A nanobody against EthD from Spongiibacteraceae

The target was the ethyl tert-butyl ether degradation protein EthD from Spongiibacteraceae: MIKVSLMYPYSPDGKFDHEYYKNRHLPLIQEKMGRSCLKYTIDRGVCGDAPNTNPLYIACCHIYSDSIESFYAGFGPRRREIIADVIHYTNISPQMQISDVV

The starting binder was a nanobody (VHH): QVQLQESGGGLVQPGGSLRLSCAASGSTISNYWVGWYRQAPGKQREQVATIYPFDITNYADSVKGRFTISRDNAKNTVYLQMNSLKPEDTAVYYCNAIDFLSFLTEEESWGQGTQVTVSS

A model of the two together, with the target as the first chain:
């Protein structure tokens, strides 16, 4: 099992609509990917490594798939539809990492 | 921004073969999503084949088993091998490249297209 992490860096000028992300965007991803998206999780950044610090990421999501092949087979054909929705919740470019879940 | 140039189109008889090339410059395309699309007169542009990172491929149902997309990273080029060509494959074929991480800029590049004509 692998996960694809999309992590939105915190910035003072960044805009991020957490309600839209949770209630609209991730459900859209699940709908478009079908069985290739086994599950997803969403994080809202709270702080860094100490209280009263800004988080490194204002928001993250983690999309779980059986394999890298399964992820691309589900996400690839639907990328344009999913990416067209991004402007509705953020002006931030995310960072991406693919990881094994061990 | 990556620049794309298609080549290899032409006139071919039904049952024949062609190989299209999409040569990239300005950036390496090894991590790009590269696709072949086609547009016949009076029709909307449709996806034909796409190659993703890790050489994962996807094909339109109408071309499965006849067309093969491949990537040569050393030549910065993507190919479409078209076999068993039919008159219905007649179209202008376009190469497209998308940087997967260009979420907000929609930095996608299109070639100018190459004509494929399948006729007796």
């Amino acid at each position: 099992m692998i996960k694809v992490s999309l992590m939105y860096p915190y910035s003072p000028d960044g805009k991020f609509d957490h309600e839209y992300y949770k209630n609209r965007h991730l459900p859209l991803i699940q709908e478009k990917m079908g069985r290739s998206c086994l599950k997803y999780t969403i994080d809202r950044g709270v702080c860094g490594d100490a209280p009263n610090t800004n988080p490194l990421y204002i928001a993250c999501c983690h999309i779980y798939s059986d394999s890298i092949e399964s992820f691309y087979a589900g996400f690839g054909p639907r990328r344009r539809e999913i990416i067209a929705d991004v402007i509705h919740y953020t002006n931030i470019s995310p960072q991406m990492q693919i990881s094994d879940v061990v | 921004q990556v620049q794309l140039q298609e080549s290899g189109g032409g006139l071919v008889q039904p049952g024949g073969s062609l190989r299209l090339s999409c040569a990239a410059s300005g950036s390496t395309i090894s991590n790009y999503w590269v696709g072949w699309y086609r547009q016949a007169p009076g029709k909307q542009r449709e996806q034909v084949a796409t190659i993703y990172p890790f050489d994962i491929t996807n094909y339109a149902d109408s071309v499965k088993g006849r067309f093969t997309i491949s990537r040569d990273n050393a030549k910065n080029t993507v190919y479409l091998q078209m076999n068993s060509l039919k008159p219905e494959d007649t179209a202008v074929y376009y190469c497209n490249a998308i940087d997967f991480l260009s979420f907000l800029t929609e930095e996608e590049s299109w070639g100018q297209g190459t004509q494929v004509t399948v006729s007796s």

Residues are numbered sequentially along each chain, not by an antibody scheme. Every structure and binding effect described here was predicted by computation rather than measured.

The site centered on a largely helical stretch of the target from I68 to V86, together with the loop around P94 and nearby strand residues. Much of it was hydrophobic, but R79 and R80 put positive charge in the middle. At the start, the binder's CDR2 lay against target I68, E69, Y72 and G76, and W33 of CDR1 covered target Y72, F75, G76 and R79. CDR3 reached across the arginines toward target I83, P94 and M96, with its E108 forming a salt bridge to R80. Each candidate was made from, and compared with, the best design so far, called the reference.

The first candidate combined Y52W and F54Y in CDR2 with L101F and S102P in CDR3, and was a far poorer predicted binder. In the reference, binder Y52 rested on target Y72 and G76, F54 on I68 and L101 on M96, while S102 grazed R79. The candidate could not be placed reliably on the target. Larger rings or a loop stiffened by proline might have spoiled the fit, but no single mutation could be blamed.

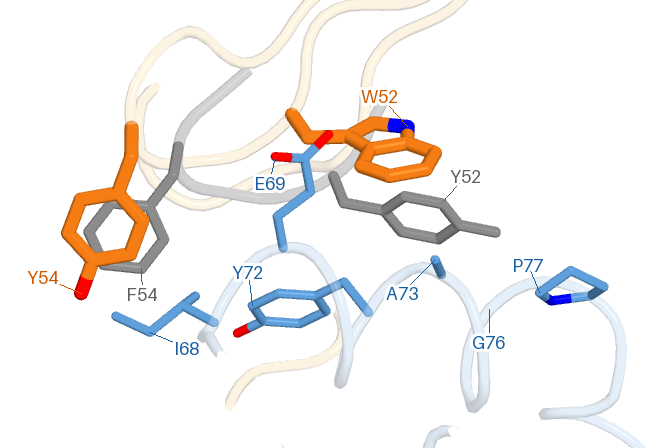
Y52W and F54Y beside target I68, E69, Y72, A73, G76 and P77, with old side chains gray, new ones orange and target residues blue. In every panel, a dashed line is a polar contact in that particular model; the description keeps to bonds found in a majority of the models.

P53S and N58E in CDR2, with I98P and F103M in CDR3, were predicted to destabilize the complex. Binder P53 had lain against target Y72, I98 against R79, and F103 against I83 and P94, with N58 just reaching P77. No dependable pose emerged. Removing one proline and adding another could have changed the shape of both loops.

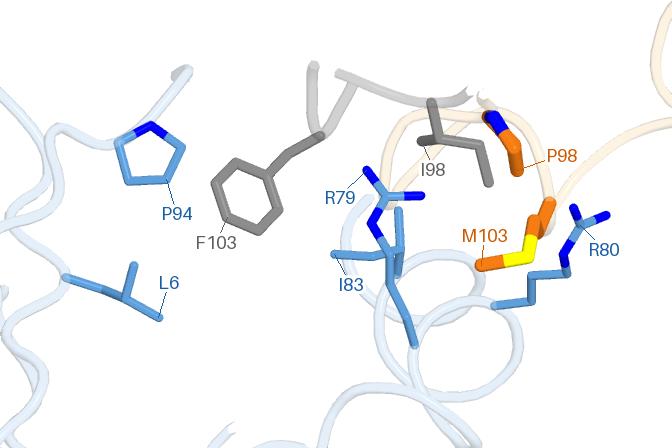
F103M and I98P, overlaid on the reference pose, near target L6, R79, R80, I83 and P94.

P53R alone was computed to be unfavorable. It replaced the compact ring that touched target Y72 with a long, charged side chain, and the binding mode became uncertain. Proline may have mattered for its packing, for its restraint of CDR2, or for both.

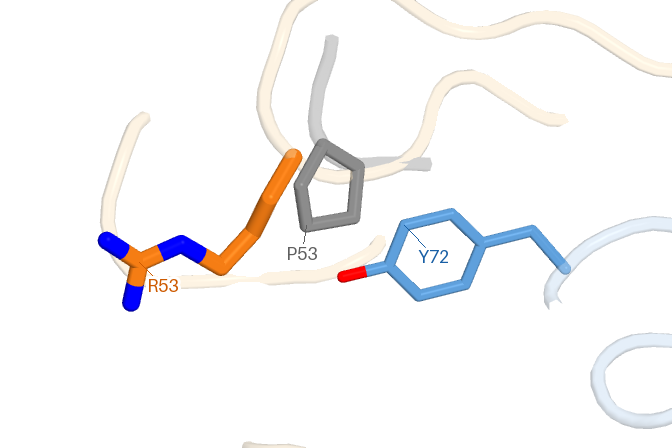
P53R beside target Y72.

The CDR3 pair F100I and F103Y was predicted to stabilize the complex, and this candidate became the reference. Binder F100 had packed against target F75 and M96, whereas I100 had no lasting contact. Y103 kept the contact with target P94 but not I83. Elsewhere, the backbone of binder S102 gained a hydrogen bond to target R79, and binder L104 met target S93. Since the mutated residues themselves lost contacts, the benefit may have come from a resettling of the loop, and neither mutation could be credited alone.

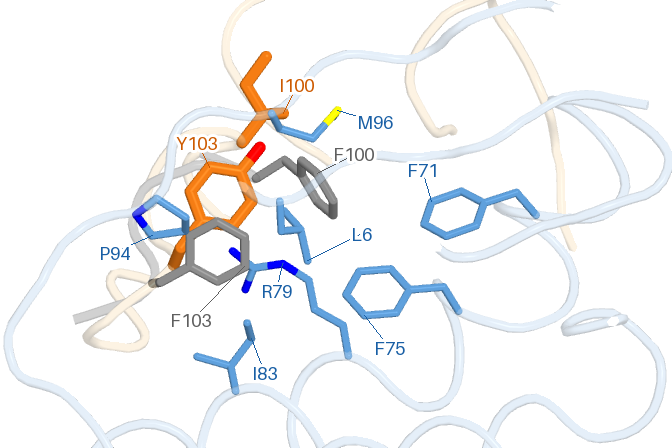
F103Y and F100I among target L6, F71, F75, R79, I83, P94 and M96.

A candidate with W33Y in CDR1, I56V in CDR2, and D99K and T105E in CDR3 was predicted to bind much more tightly, and all four mutations were carried forward. The smaller Y33 kept target G76 and R79 but released Y72 and F75. V56 stayed on target E69 and Y72 and exchanged I68 for A73. K99 lost the backbone hydrogen bond that D99 had made to target R79, and E105 came just within reach of that arginine.

The neighbors shifted too. Binder Y52 left target Y72 and joined N58 on target P77, and binder I100 settled against R79, while S102 lost its hydrogen bond and L104 left target N91. An acid near the target's arginines was chemically reasonable, and smaller side chains may have let the loops seat differently, but the contacts offered no single explanation for so large a gain.

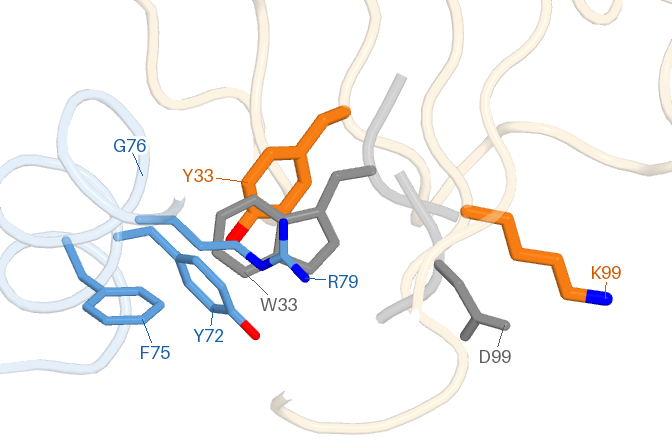
W33Y and D99K with target Y72, F75, G76 and R79.

L104I and E106I, both in CDR3, were predicted to be strongly deleterious. By now, binder L104 lay across target I83, V86, S93 and P94, and binder E106 formed salt bridges with R79 and R80. The candidate had no trustworthy pose. Isoleucine at 106 could not pair with the arginines, and at 104 it moved the branch point toward the backbone, so either change could have contributed.

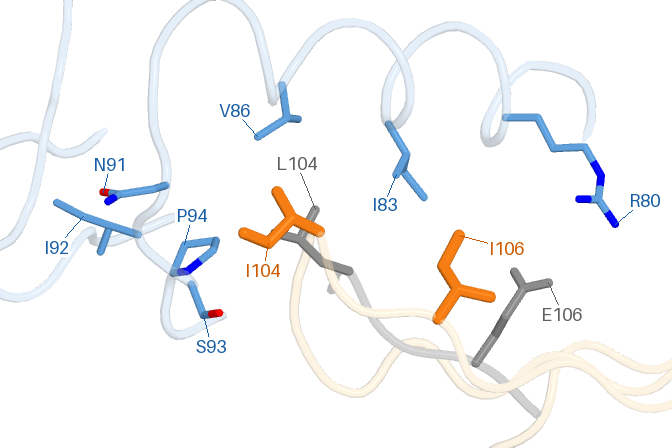
L104I and E106I near target R80, I83, V86 and the loop from N91 to P94.

F54Y on its own gave a better predicted binder, which became the reference. The CDR2 tyrosine covered target I68 and Y72 just as phenylalanine had, and the gain in contacts was remote, with binder E106 now packing against target R79. A hydroxyl might suit a partly exposed ring, though the contacts did not establish that. The same mutation had been in the first candidate, a reminder that an unfavorable combination can contain a change that is useful in another setting.

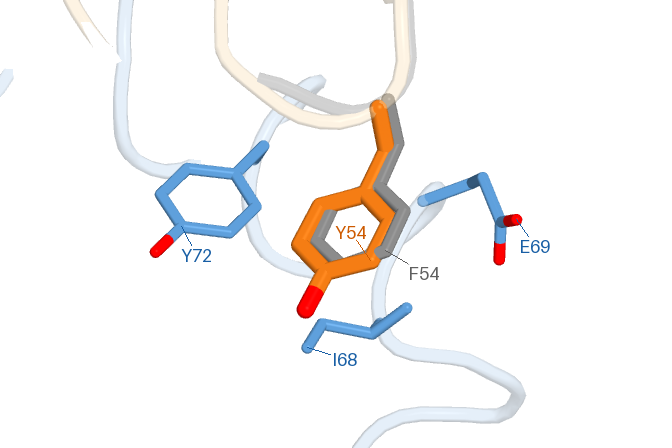
F54Y beside target I68, E69 and Y72.

Y54R and V56S in CDR2, with Y103R and L104S in CDR3, were computed to be highly unfavorable. In the reference, binder Y103 now nestled among target L6, F75, I83, P94 and M96 and made a backbone hydrogen bond with R79. The mutations put charged or small polar groups both at this end of the site and at the Y72 end. No convincing complex was obtained, plausibly because both hydrophobic patches lost their partners at once.

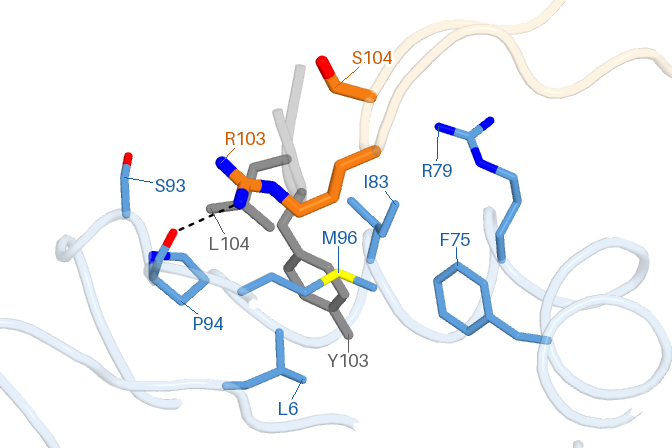
Y103R and L104S with target L6, F75, R79, I83, S93, P94 and M96.

T28S in CDR1 was predicted to be neutral and was not kept. Neither threonine nor serine made a persistent contact with the target, so the lost methyl group apparently mattered little.

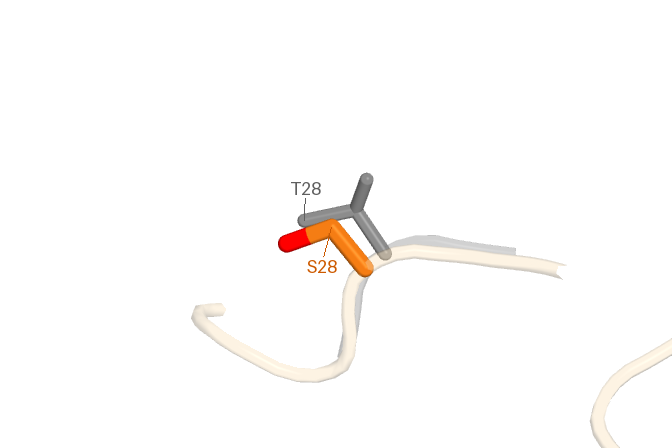
T28S, with no target residue close enough to be drawn.

The candidate carrying Y52W and Y54I in CDR2 and I100V and S102H in CDR3 was predicted to bind far more weakly. Binder Y52 had covered target G76 and P77, Y54 had covered I68 and Y72, and I100 and, marginally, S102 had touched R79. Without a reliable pose, the cause stayed open. Y52W had now appeared in two very unfavorable candidates, but never alone.

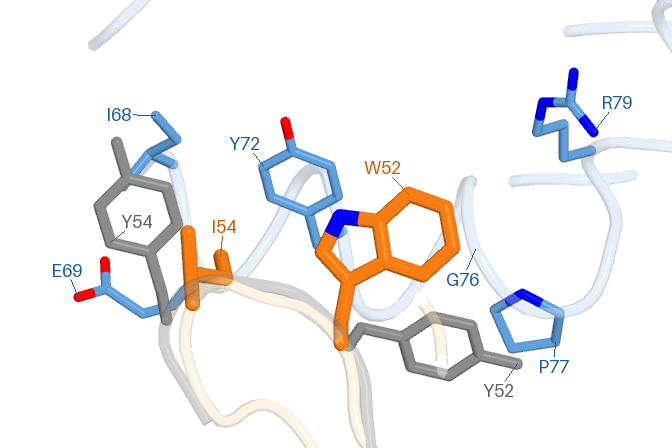
Y52W and Y54I, overlaid on the reference pose, near target I68, E69, Y72, G76, P77 and R79.

V56A in CDR2, together with I100R, L104E and E105D in CDR3, made a poorer predicted binder. A56 retained valine's partners, but R100 brought its positive charge close to target R79. E104 hydrogen-bonded to target S93 while giving up I83, V86 and P94, and D105 had no stable contact. Binder Y103 also lost target I83 and M96, and Y33 traded G76 for Y72. Charge repulsion and thinner hydrophobic packing were both likely costs, which the new hydrogen bond apparently did not repay.

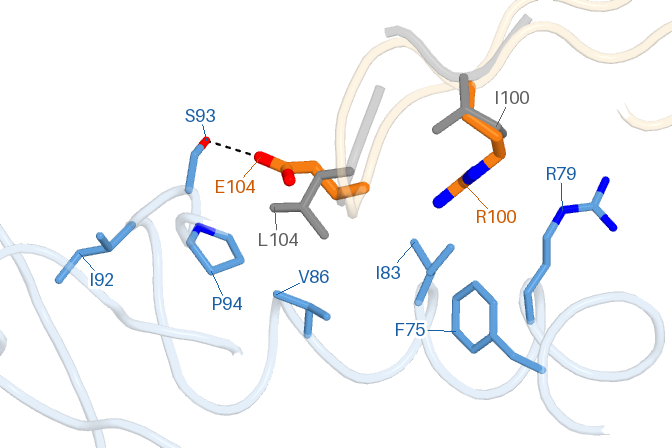
L104E and I100R with target F75, R79, I83, V86, I92, S93 and P94.

The single CDR3 mutation L104V was predicted to destabilize the complex. The shorter valine held target V86 but no longer reached I83, S93 or P94. Binder Y103 lost target M96 as well, and E106 lost its packing against R79. Hydrophobicity alone seemed insufficient here: leucine's reach probably both spanned the patch and helped seat its neighbors.

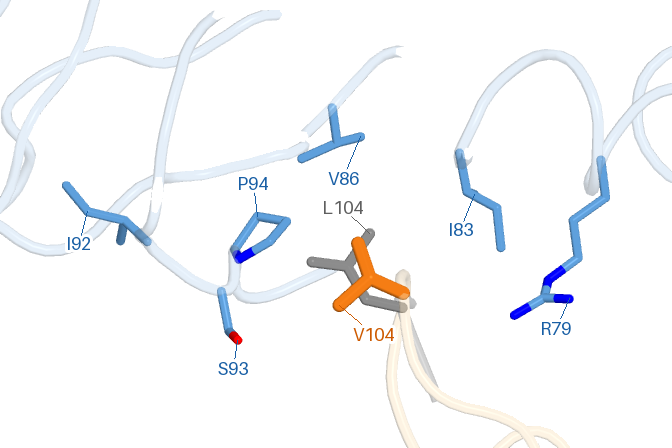
L104V near target R79, I83, V86, I92, S93 and P94.

Next door, Y103E was predicted to be severely deleterious. Glutamate touched only target V86, abandoning the cluster of L6, F75, I83, P94 and M96 and the backbone hydrogen bond with R79. Binder L104 came off target S93 and P94, and even Y33 in CDR1 lost target G76. Burying a carboxylate among nonpolar groups is costly, and the spread of the losses suggested that the ring had anchored the wider interface.

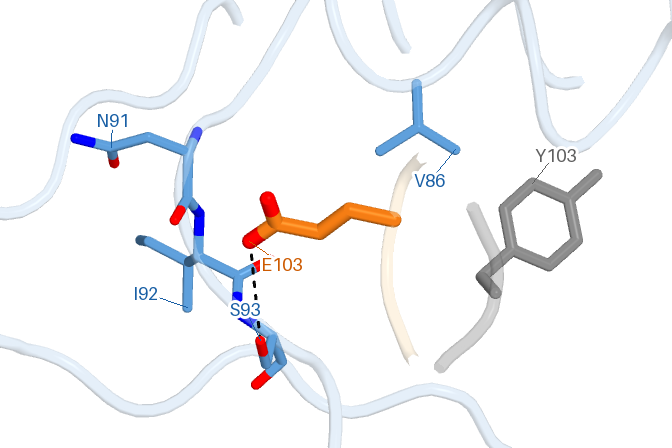
Y103E, with the reference binder overlaid on the new pose, near target V86, N91, I92 and S93.

Combining Y54D and V56T in CDR2 with Y103Q and L104W in CDR3 gave a much poorer predicted binder. The rings that had faced target I68 and Y72 and the cluster around F75 were both replaced by polar groups, while a bulky tryptophan took the place of the leucine on I83 and V86. The pose was unresolved, so lost packing and crowding remained only possible explanations.

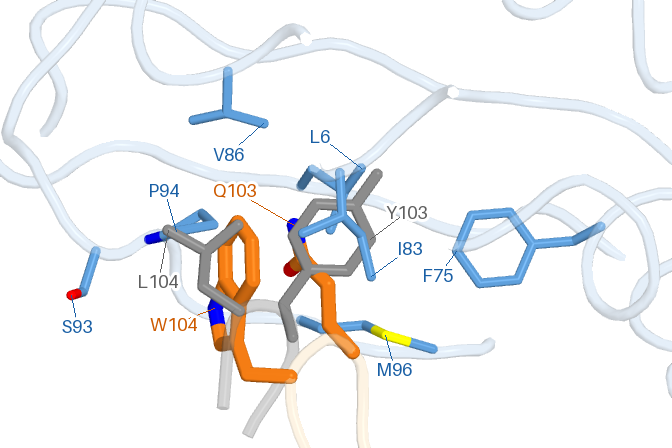
Y103Q and L104W among target L6, F75, I83, V86, S93, P94 and M96.

Y54N alone was computed to be very unfavorable. Asparagine lay against target E69 and hydrogen-bonded to its backbone, but did not take over tyrosine's contacts with I68 and Y72. Its CDR2 neighbors loosened too, with P53 leaving target Y72 and V56 leaving both E69 and Y72. The aromatic ring appeared to hold this loop against the helix in a way that a small polar group could not.

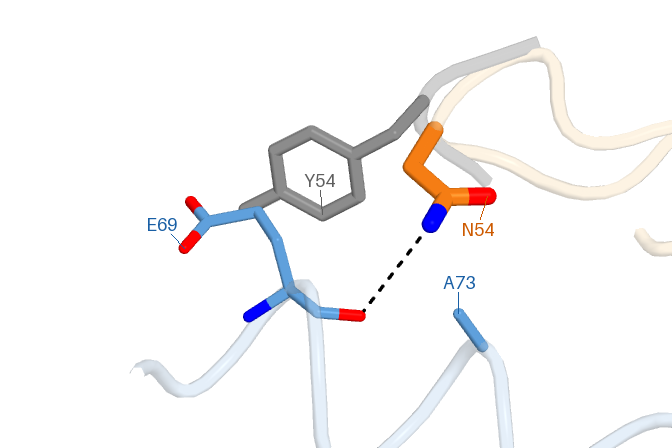
Y54N, with the reference binder overlaid on the new pose, beside target E69 and A73.

The CDR2 pair Y52L and P53W was predicted to destabilize the complex greatly. L52 only skimmed the target around G76 and P77, where tyrosine had packed, although W53 still met Y72. Binder Y33 lost target R79, V56 lost Y72 and N58 lost P77, while S102 regained its backbone hydrogen bond to R79. The missing ring at 52, the added bulk at 53, or both may have unseated the loop.

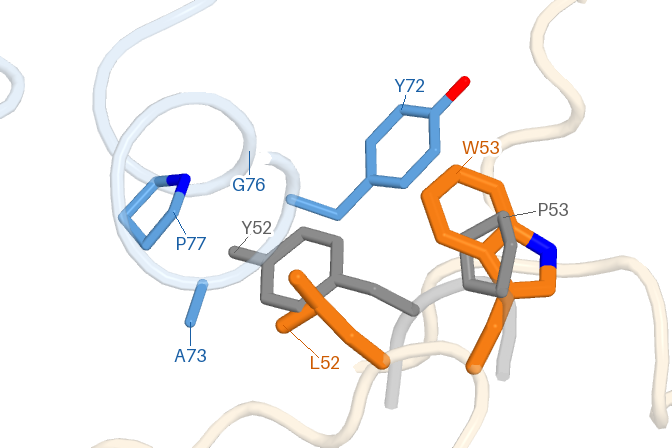
Y52L and P53W with target Y72, A73, G76 and P77.

The best design overall was the reference established by F54Y: QVQLQESGGGLVQPGGSLRLSCAASGSTISNYYVGWYRQAPGKQREQVATIYPYDVTNYADSVKGRFTISRDNAKNTVYLQMNSLKPEDTAVYYCNAIKILSYLEEEESWGQGTQVTVSS

It carried W33Y, F54Y, I56V, D99K, F100I, F103Y and T105E. It was predicted to bind far more tightly than the starting nanobody, and its interface was modelled with confidence.

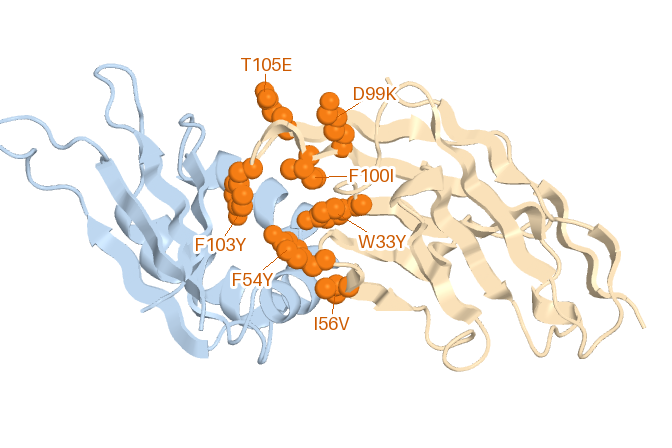
The whole final complex, with the target pale blue, the binder pale orange and the side chains that differ from the start as orange spheres.

Against this target, the predictions favored two hydrophobic anchors flanking the arginines. In CDR3, they favored an aromatic residue at 103, tyrosine in the best design, against target L6, F75, I83, P94 and M96, with leucine at 104 spanning I83, V86, S93 and P94. In CDR2, they favored a ring at 54, tyrosine over phenylalanine, on target I68 and Y72, supported by proline at 53. Binder Y33, Y52, V56 and N58 covered the neighboring surface, while E106 and E108 supplied acids for the target's arginines, although none of these was tested singly. The predictions argued against an acid at 103, a shorter side chain at 104, a small polar residue at 54 and arginine at 53. Less directly, they also disfavored positive charge at 100, beside target R79, and loss of the acid at 106. Where a new hydrogen bond came at the expense of packing at either anchor, predicted binding was weaker.